The target was a heme-binding protein from Alcaligenaceae, or possibly one domain of it.

Target sequence: MTTITQKALCHASLNALHHHAGQDGLPPVCFALVDAQGDLLCFERMDGAPVRTINIAIAKAYTAARMGASTRQFRHRLQQENLQCSEFMDSALCALPGGVILPLPNHSFAAIGVSGRALDDDETLALTLVKHLQAHFSK

The binder was a nanobody of 112 residues, numbered sequentially along its chain.

Starting sequence: EVQLVESGGGLVQAGGSLRLSCVASGIPYFDGPMAWYRQPPGNERDWVATIQDDLTLYADSVKGRFTVSRDNAKNTLYLQMNSLEPEDTATYYCWDYLRKIWGQGTLVTVSS

Predicted structure:
Amino acid sequence: MTTITQKALCHASLNALHHHAGQDGLPPVCFALVDAQGDLLCFERMDGAPVRTINIAIAKAYTAARMGASTRQFRHRLQQENLQCSEFMDSALCALPGGVILPLPNHSFAAIGVSGRALDDDETLALTLVKHLQAHFSK
Amino acid sequence: EVQLVESGGGLVQAGGSLRLSCVASGIPYFDGPMAWYRQPPGNERDWVATIQDDLTLYADSVKGRFTVSRDNAKNTLYLQMNSLEPEDTATYYCWDYLRKIWGQGTLVTVSS
């Protein structure tokens, strides 16, 4: 099994972002990639993405990694269990859709966060990137 | 303790179908991405399918023939396998990415 380095993962992720988000005619985004612990691996603010979306993209990626589920699924859990995000005692958590788990070869994972579009569009782009990256690393 | 148990494997003729199940115990529900992998005789484990929320992804070799799904109420992950080929012969494993847990495996043998 070929080990995927952090550099290779980041490079492939940013290439996937440019391939899809640069070509689809929708607003520019901030993109964040974090490891399984939620620590930032790489980040890009596309030209024209609002400054406010920087921390949101990072928080979405972080939350997906820390909670082990997409931020949409985390939001659903909060609603179903009648909880508030602050009850988890982690101010970096974000329940806005657009954070997703990136399954990796070697049975590991990372997480992606996207912000800059409508929330459903942020999530759609994030899942498109997951699909692209899984195909890329699976050959 | 958390355990994953696969079932539904067996011997089937080429062109046939099987449905594999992976039941989780020791957790209240699946909350992250789950996958099916398979290990052909004498080979490494190969990725088959992943499910995360409503997103399903498939290896090219099984696309259109296999369907992954899950029933959170029963803590069960499924793999519906149609139009089976001898090359699908393998031990099939479920994988929980978040908890880093494999199931014990279920053998699928497809005869020509």

The site spanned target strand residues I101, P103 and F109, loop residues G68 and H107, and helical residues including Q73, E123, L127, K131 and Q134. The nanobody initially approached the strands and loops mainly through P33 and CDR3, and the helices through CDR2. All structures and outcomes here were computed from models of the interface, and none was measured.

## Mutant 1: Y29→F

With Y29→F, the binder likely ranked alongside the starting design in predicted binding. In CDR1, Y29 had only grazed target R77, and phenylalanine found no lasting partner. The hydroxyl appeared dispensable, and the start remained the running best.

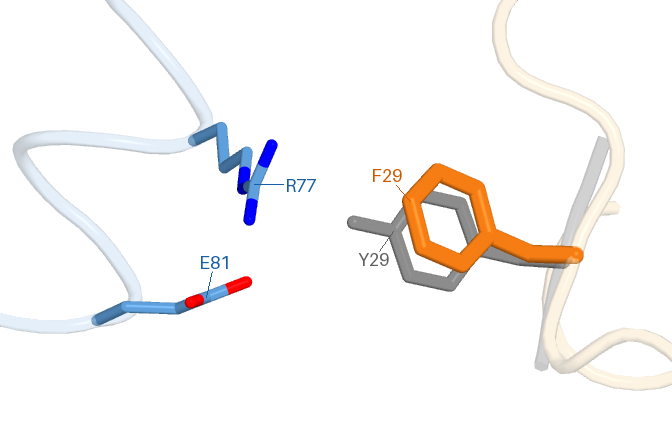
Y29→F near target R77 and E81, with the old side chain gray, the new one orange and target residues blue. Only one of the repeated predictions is pictured each time, with dashes for its possible hydrogen bonds; the text counts only contacts that most of the models share.

## Mutant 2: P33→R

Applied to the running best, P33→R was predicted to disfavor binding. This CDR1 proline had rested against target I101 and P103, whereas the mutant could not be placed reliably. A long, charged side chain probably suited that nonpolar patch poorly.

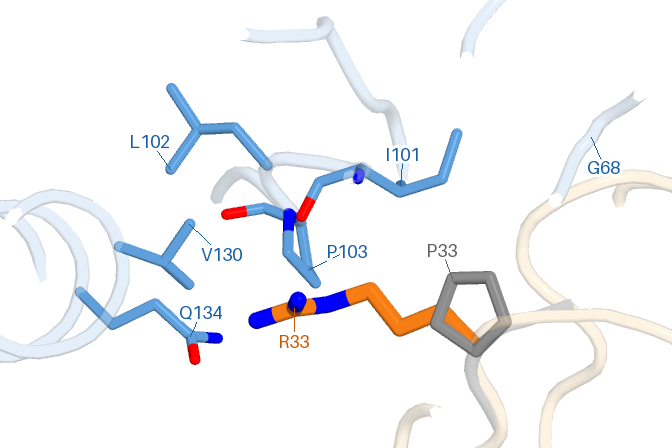
P33→R laid onto the earlier pose, near target I101 and P103.

## Mutant 3: D53→G + L55→Y

The D53→G + L55→Y mutant was predicted to underperform the running best. In CDR2, D53 had hydrogen-bonded to target S70, though near the like charge of E123, and L55 had leaned on target L127. The mutant's pose was uncertain, and neither substitution could be blamed alone.

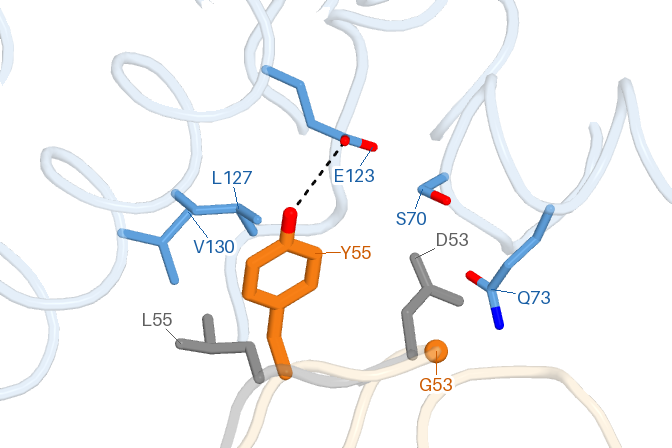
D53→G + L55→Y near target S70, E123 and L127.

## Mutant 4: L57→Y + Y97→N

With L57→Y + Y97→N, predicted binding fell below that of the running best. L57 in CDR2 had lain against target K131 and Q134, and Y97 in CDR3 against target P103 and H107. No dependable pose emerged. Losing the ring at 97 or crowding position 57 could each have been responsible.

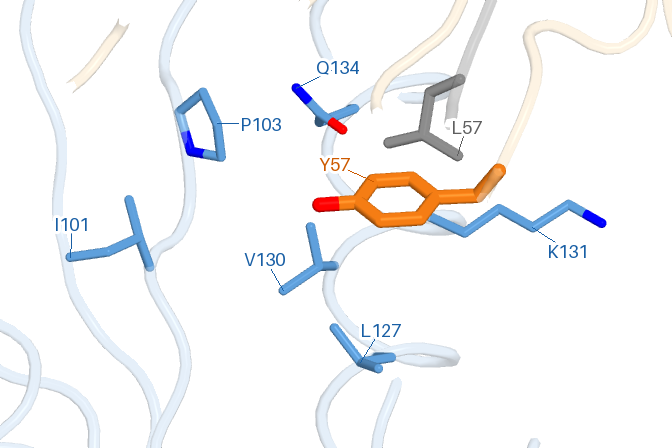
L57→Y near target K131 and Q134.

## Mutant 5: L98→G

On its own, L98→G strongly favored predicted binding, and this mutant became the running best. L98 in CDR3 had pressed against target G68 and F109. Glycine only brushed G68, and binder P33 also lost its contact with target P103. These losses did not explain the gain, but removing bulk or freeing the backbone may have let CDR3 settle more comfortably.

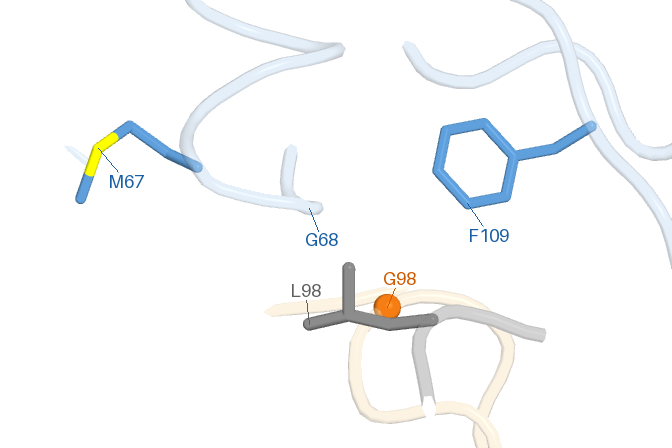
L98→G near target G68 and F109.

## Mutant 6: D53→Y

In the models, D53→Y underperformed the running best. Aspartate had hydrogen-bonded to target S70 and Q73, while tyrosine bonded to target E123 and lay against L127. Although the like-charge pairing disappeared, the new contacts apparently did not repay the lost ones.

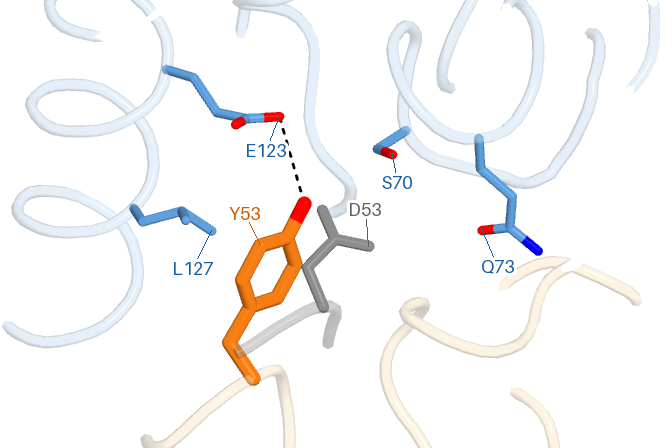
D53→Y among target S70, Q73, E123 and L127.

## Mutant 7: P28→S + D53→S

With P28→S + D53→S, the binder was expected to bind about as well as the running best, which was retained. In CDR1, S28 hydrogen-bonded to target E81, where proline had lacked a partner, and binder D31 gained bonds to target Q73 and H76. S53 shed the charge near target E123 but also the bonds to S70 and Q73. Gains and losses may have cancelled.

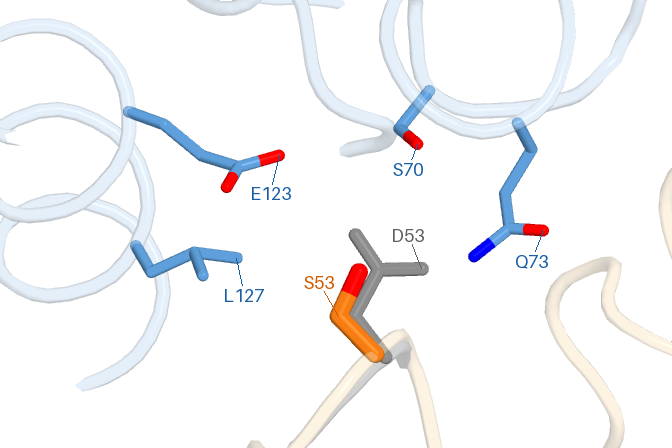
D53→S among target S70, Q73, E123 and L127.

## Mutant 8: L55→F + K100→R

Together, L55→F + K100→R favored predicted binding, giving a new running best. The pose shifted: L55 had touched target L127, V130 and K131, whereas F55 lay against K131 and Q134. In CDR3, arginine kept lysine's contact with target F109. Binder P33 regained target P103, while binder D53 lost its hydrogen bonds. This comparison could not divide the credit between the substitutions.

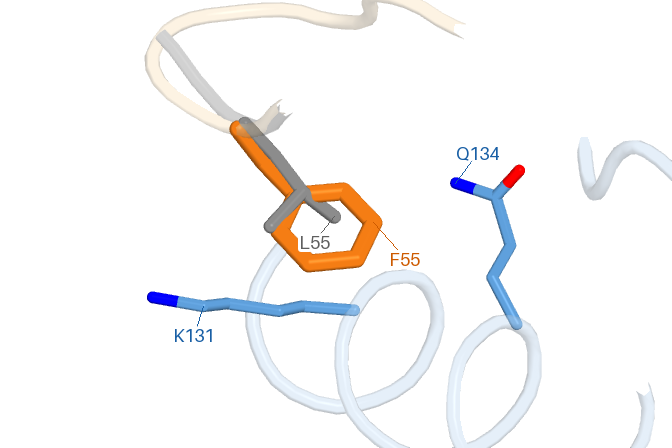
L55→F near target K131 and Q134, with the old binder laid onto the new pose.

## Mutant 9: P33→I + W95→S

The P33→I + W95→S mutant fell far short of the running best in predicted binding and had no trustworthy pose. P33 had covered target I101 and P103, and W95 in CDR3 had both lain against target H107 and hydrogen-bonded to its backbone. Serine could hardly reproduce that double role, though isoleucine may also have fitted badly.

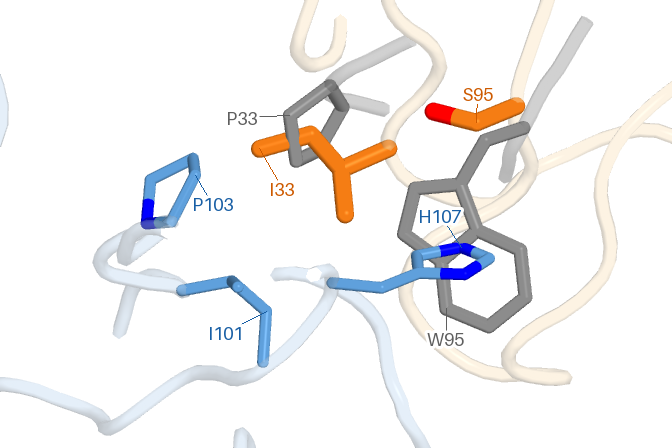
P33→I + W95→S near target I101, P103 and H107.

## Mutant 10: Y29→N + G98→S

With Y29→N + G98→S, the binder likely bound far less well than the running best. Position 29 traded contact with target H76 for a hydrogen bond to E81. S98 sat against target G68, which glycine had only skimmed, and their backbones hydrogen-bonded. The pose shifted, however, and binder P33 left target I101. The result fitted a preference for glycine at 98 without isolating it.

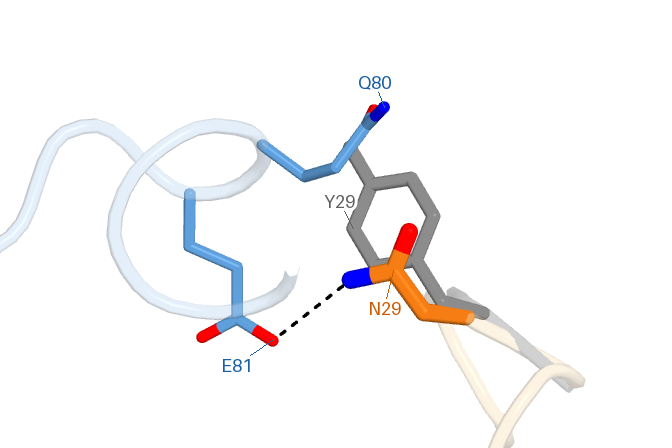
Y29→N near target Q80 and E81, with the old binder laid onto the new pose.

## Mutant 11: F55→E

Applied to the running best, F55→E strongly disfavored predicted binding. Glutamate formed a salt bridge with target K131 but gave up the ring's contact with Q134. The pose moved, and binder P33 and Q52 both lost target P103. An exposed charge pair, which competes with water, was probably a poor exchange for a broad nonpolar surface.

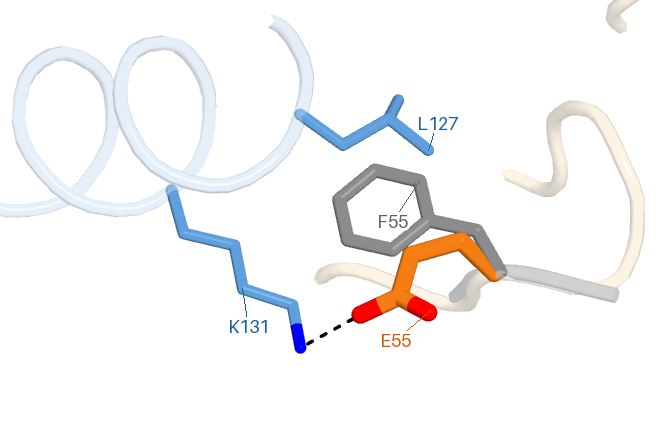
F55→E near target L127 and K131, with the old binder laid onto the new pose.

## Mutant 12: F55→Q

The F55→Q mutant was computed to underperform the running best. Glutamine touched target L127 instead of K131 and Q134, and binder D31 lost hold of target Q73. Since a neutral polar residue also fell short, glutamate's charge was probably not the whole problem in the previous mutant.

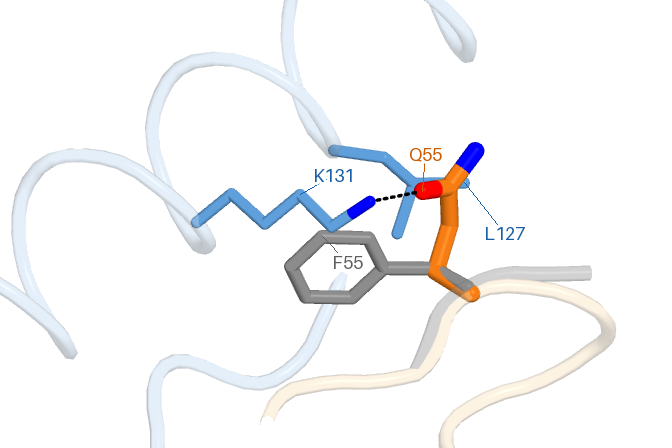
F55→Q near target L127 and K131, with the old binder laid onto the new pose.

## Mutant 13: Y29→W + Q52→L

With Y29→W + Q52→L, the predictions put the binder below the running best. The ring at 29 moved from target H76 to Q80. In CDR2, Q52 had touched target P103 and hydrogen-bonded to Q134 and the backbone of I101, whereas leucine merely met V130. Losing the amide was a plausible cause, though tryptophan may have contributed.

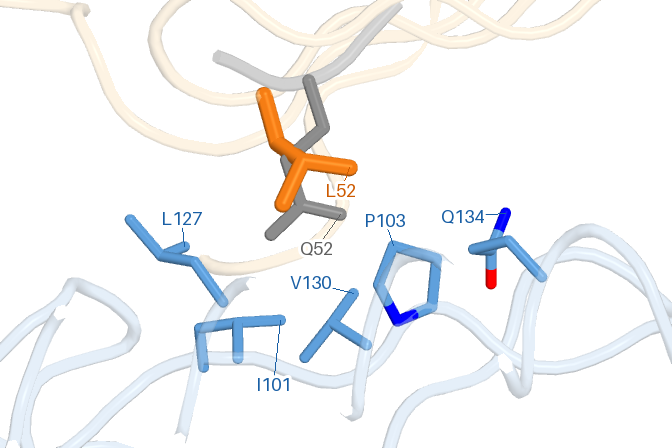
Q52→L near target I101, V130 and Q134.

## Mutant 14: F55→P + R99→W

Introducing F55→P + R99→W was predicted to weaken binding greatly. Proline lost the contacts with target K131 and Q134. In CDR3, R99 had scarcely reached target G68, and tryptophan found no steady partner. The binder shifted, taking P33 off target I101. Proline may also have distorted CDR2, but the two effects could not be separated.

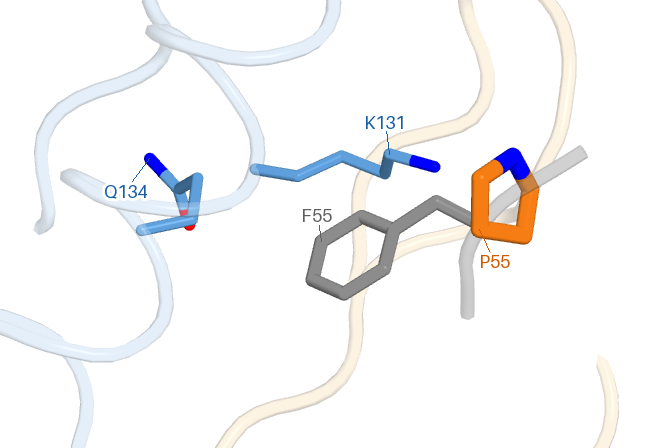
F55→P near target K131 and Q134.

## Mutant 15: G32→Q + W95→T

The modelled G32→Q + W95→T mutant bound far less well than the running best, and its placement was unreliable. G32 in CDR1 had lightly touched target Q73, and W95 had gripped target H107. Both mutants lacking W95 thus fared very poorly, which suggested that it mattered, although each carried a second substitution.

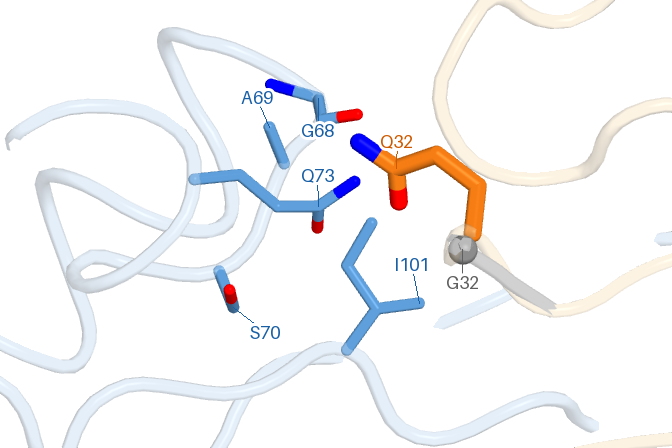
G32→Q laid onto the earlier pose, near target G68, S70 and Q73.

## Mutant 16: R100→K

With R100→K, the binder ranked below the running best in predicted affinity. Both side chains lay against target F109, but in the mutant, binder Q52 lost its bond to target Q134. Arginine's flat guanidinium group may suit an aromatic neighbor better. This reversal indicated that K100→R had contributed to the gain in mutant 8.

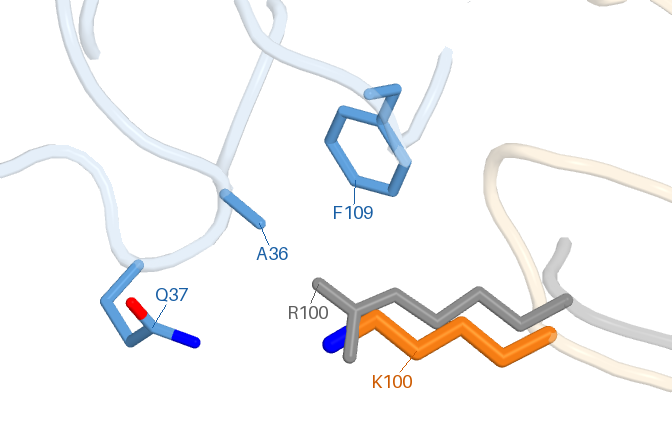
R100→K near target A36, Q37 and F109.

## Mutant 17: Q52→I

Applied alone, Q52→I disfavored predicted binding. Isoleucine kept the contact with target P103 but could not hydrogen-bond to Q134 or the I101 backbone, and binder P33 also lost P103. As with leucine, a nonpolar side chain seemed unable to replace the amide.

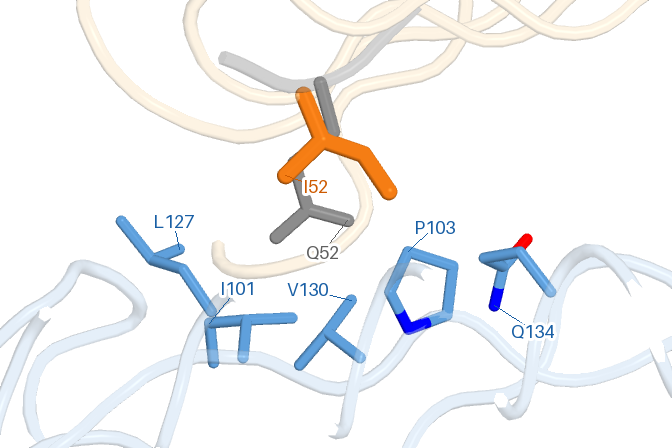
Q52→I near target I101, P103 and Q134.

## Mutant 18: T50→G + D53→R

The T50→G + D53→R mutant was predicted to outperform the running best and replaced it. In CDR2, T50 had only grazed target Q134, and glycine made no lasting contact. R53 kept aspartate's contact with target L127 and added a salt bridge to E123, despite the nearby positive charge of target R72. Binder Q52 lost target P103 and Q134 but gained L127. The salt bridge was a plausible source of the gain, although neither substitution was tested alone.

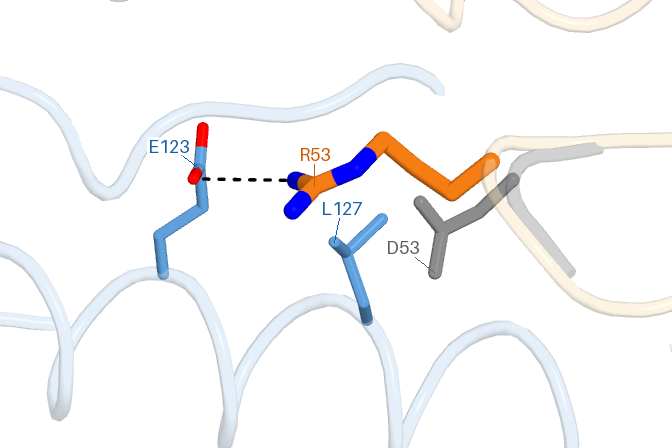
D53→R near target E123 and L127.

## What the target asked of a binder

The best design overall was mutant 18, carrying T50→G + D53→R + L55→F + L98→G + K100→R. It had a confidently modelled interface and was predicted to bind far better than the start.

Final sequence: EVQLVESGGGLVQAGGSLRLSCVASGIPYFDGPMAWYRQPPGNERDWVAGIQRDFTLYADSVKGRFTVSRDNAKNTLYLQMNSLEPEDTATYYCWDYGRRIWGQGTLVTVSS

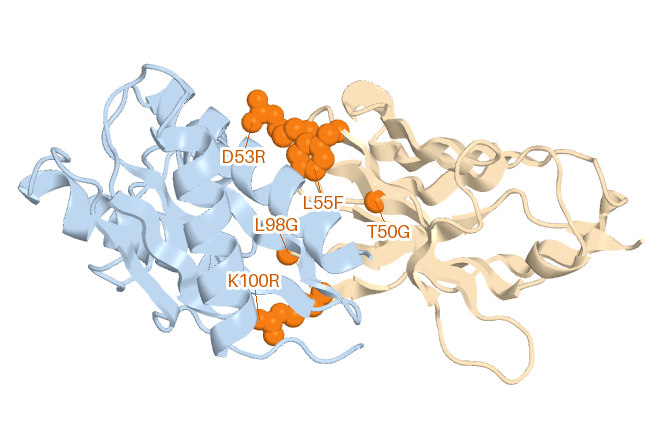
The final complex, with the target pale blue, the binder pale orange and side chains that differ from the start as orange spheres.

The predictions favored aromatic side chains around target H107, supplied by binder Y37, W95, Y97 and W102, with Y37 and W95 also hydrogen-bonding to its backbone. On the target strands, they favored compact P33 over I101 and P103, the amide of Q52 at the I101 backbone, and arginine at binder position 100, which lay against F109 and bonded to the backbone of target A36. The clearest single gain came from glycine at binder position 98, near target G68.

Along the target helices, the favored design placed nonpolar F55 against V130 and K131, L57 against Q134 and A135, and F30 against Q73 and H76. Arginine at binder position 53, accompanied by G50, complemented target E123.

The predictions argued against leucine at binder position 98, lysine at 100, arginine at 33, tyrosine at 53, nonpolar replacements at 52 and polar ones at 55, and less directly against shrinking W95. A new hydrogen bond or salt bridge was no guarantee of better predicted binding, especially when existing contacts were lost with it.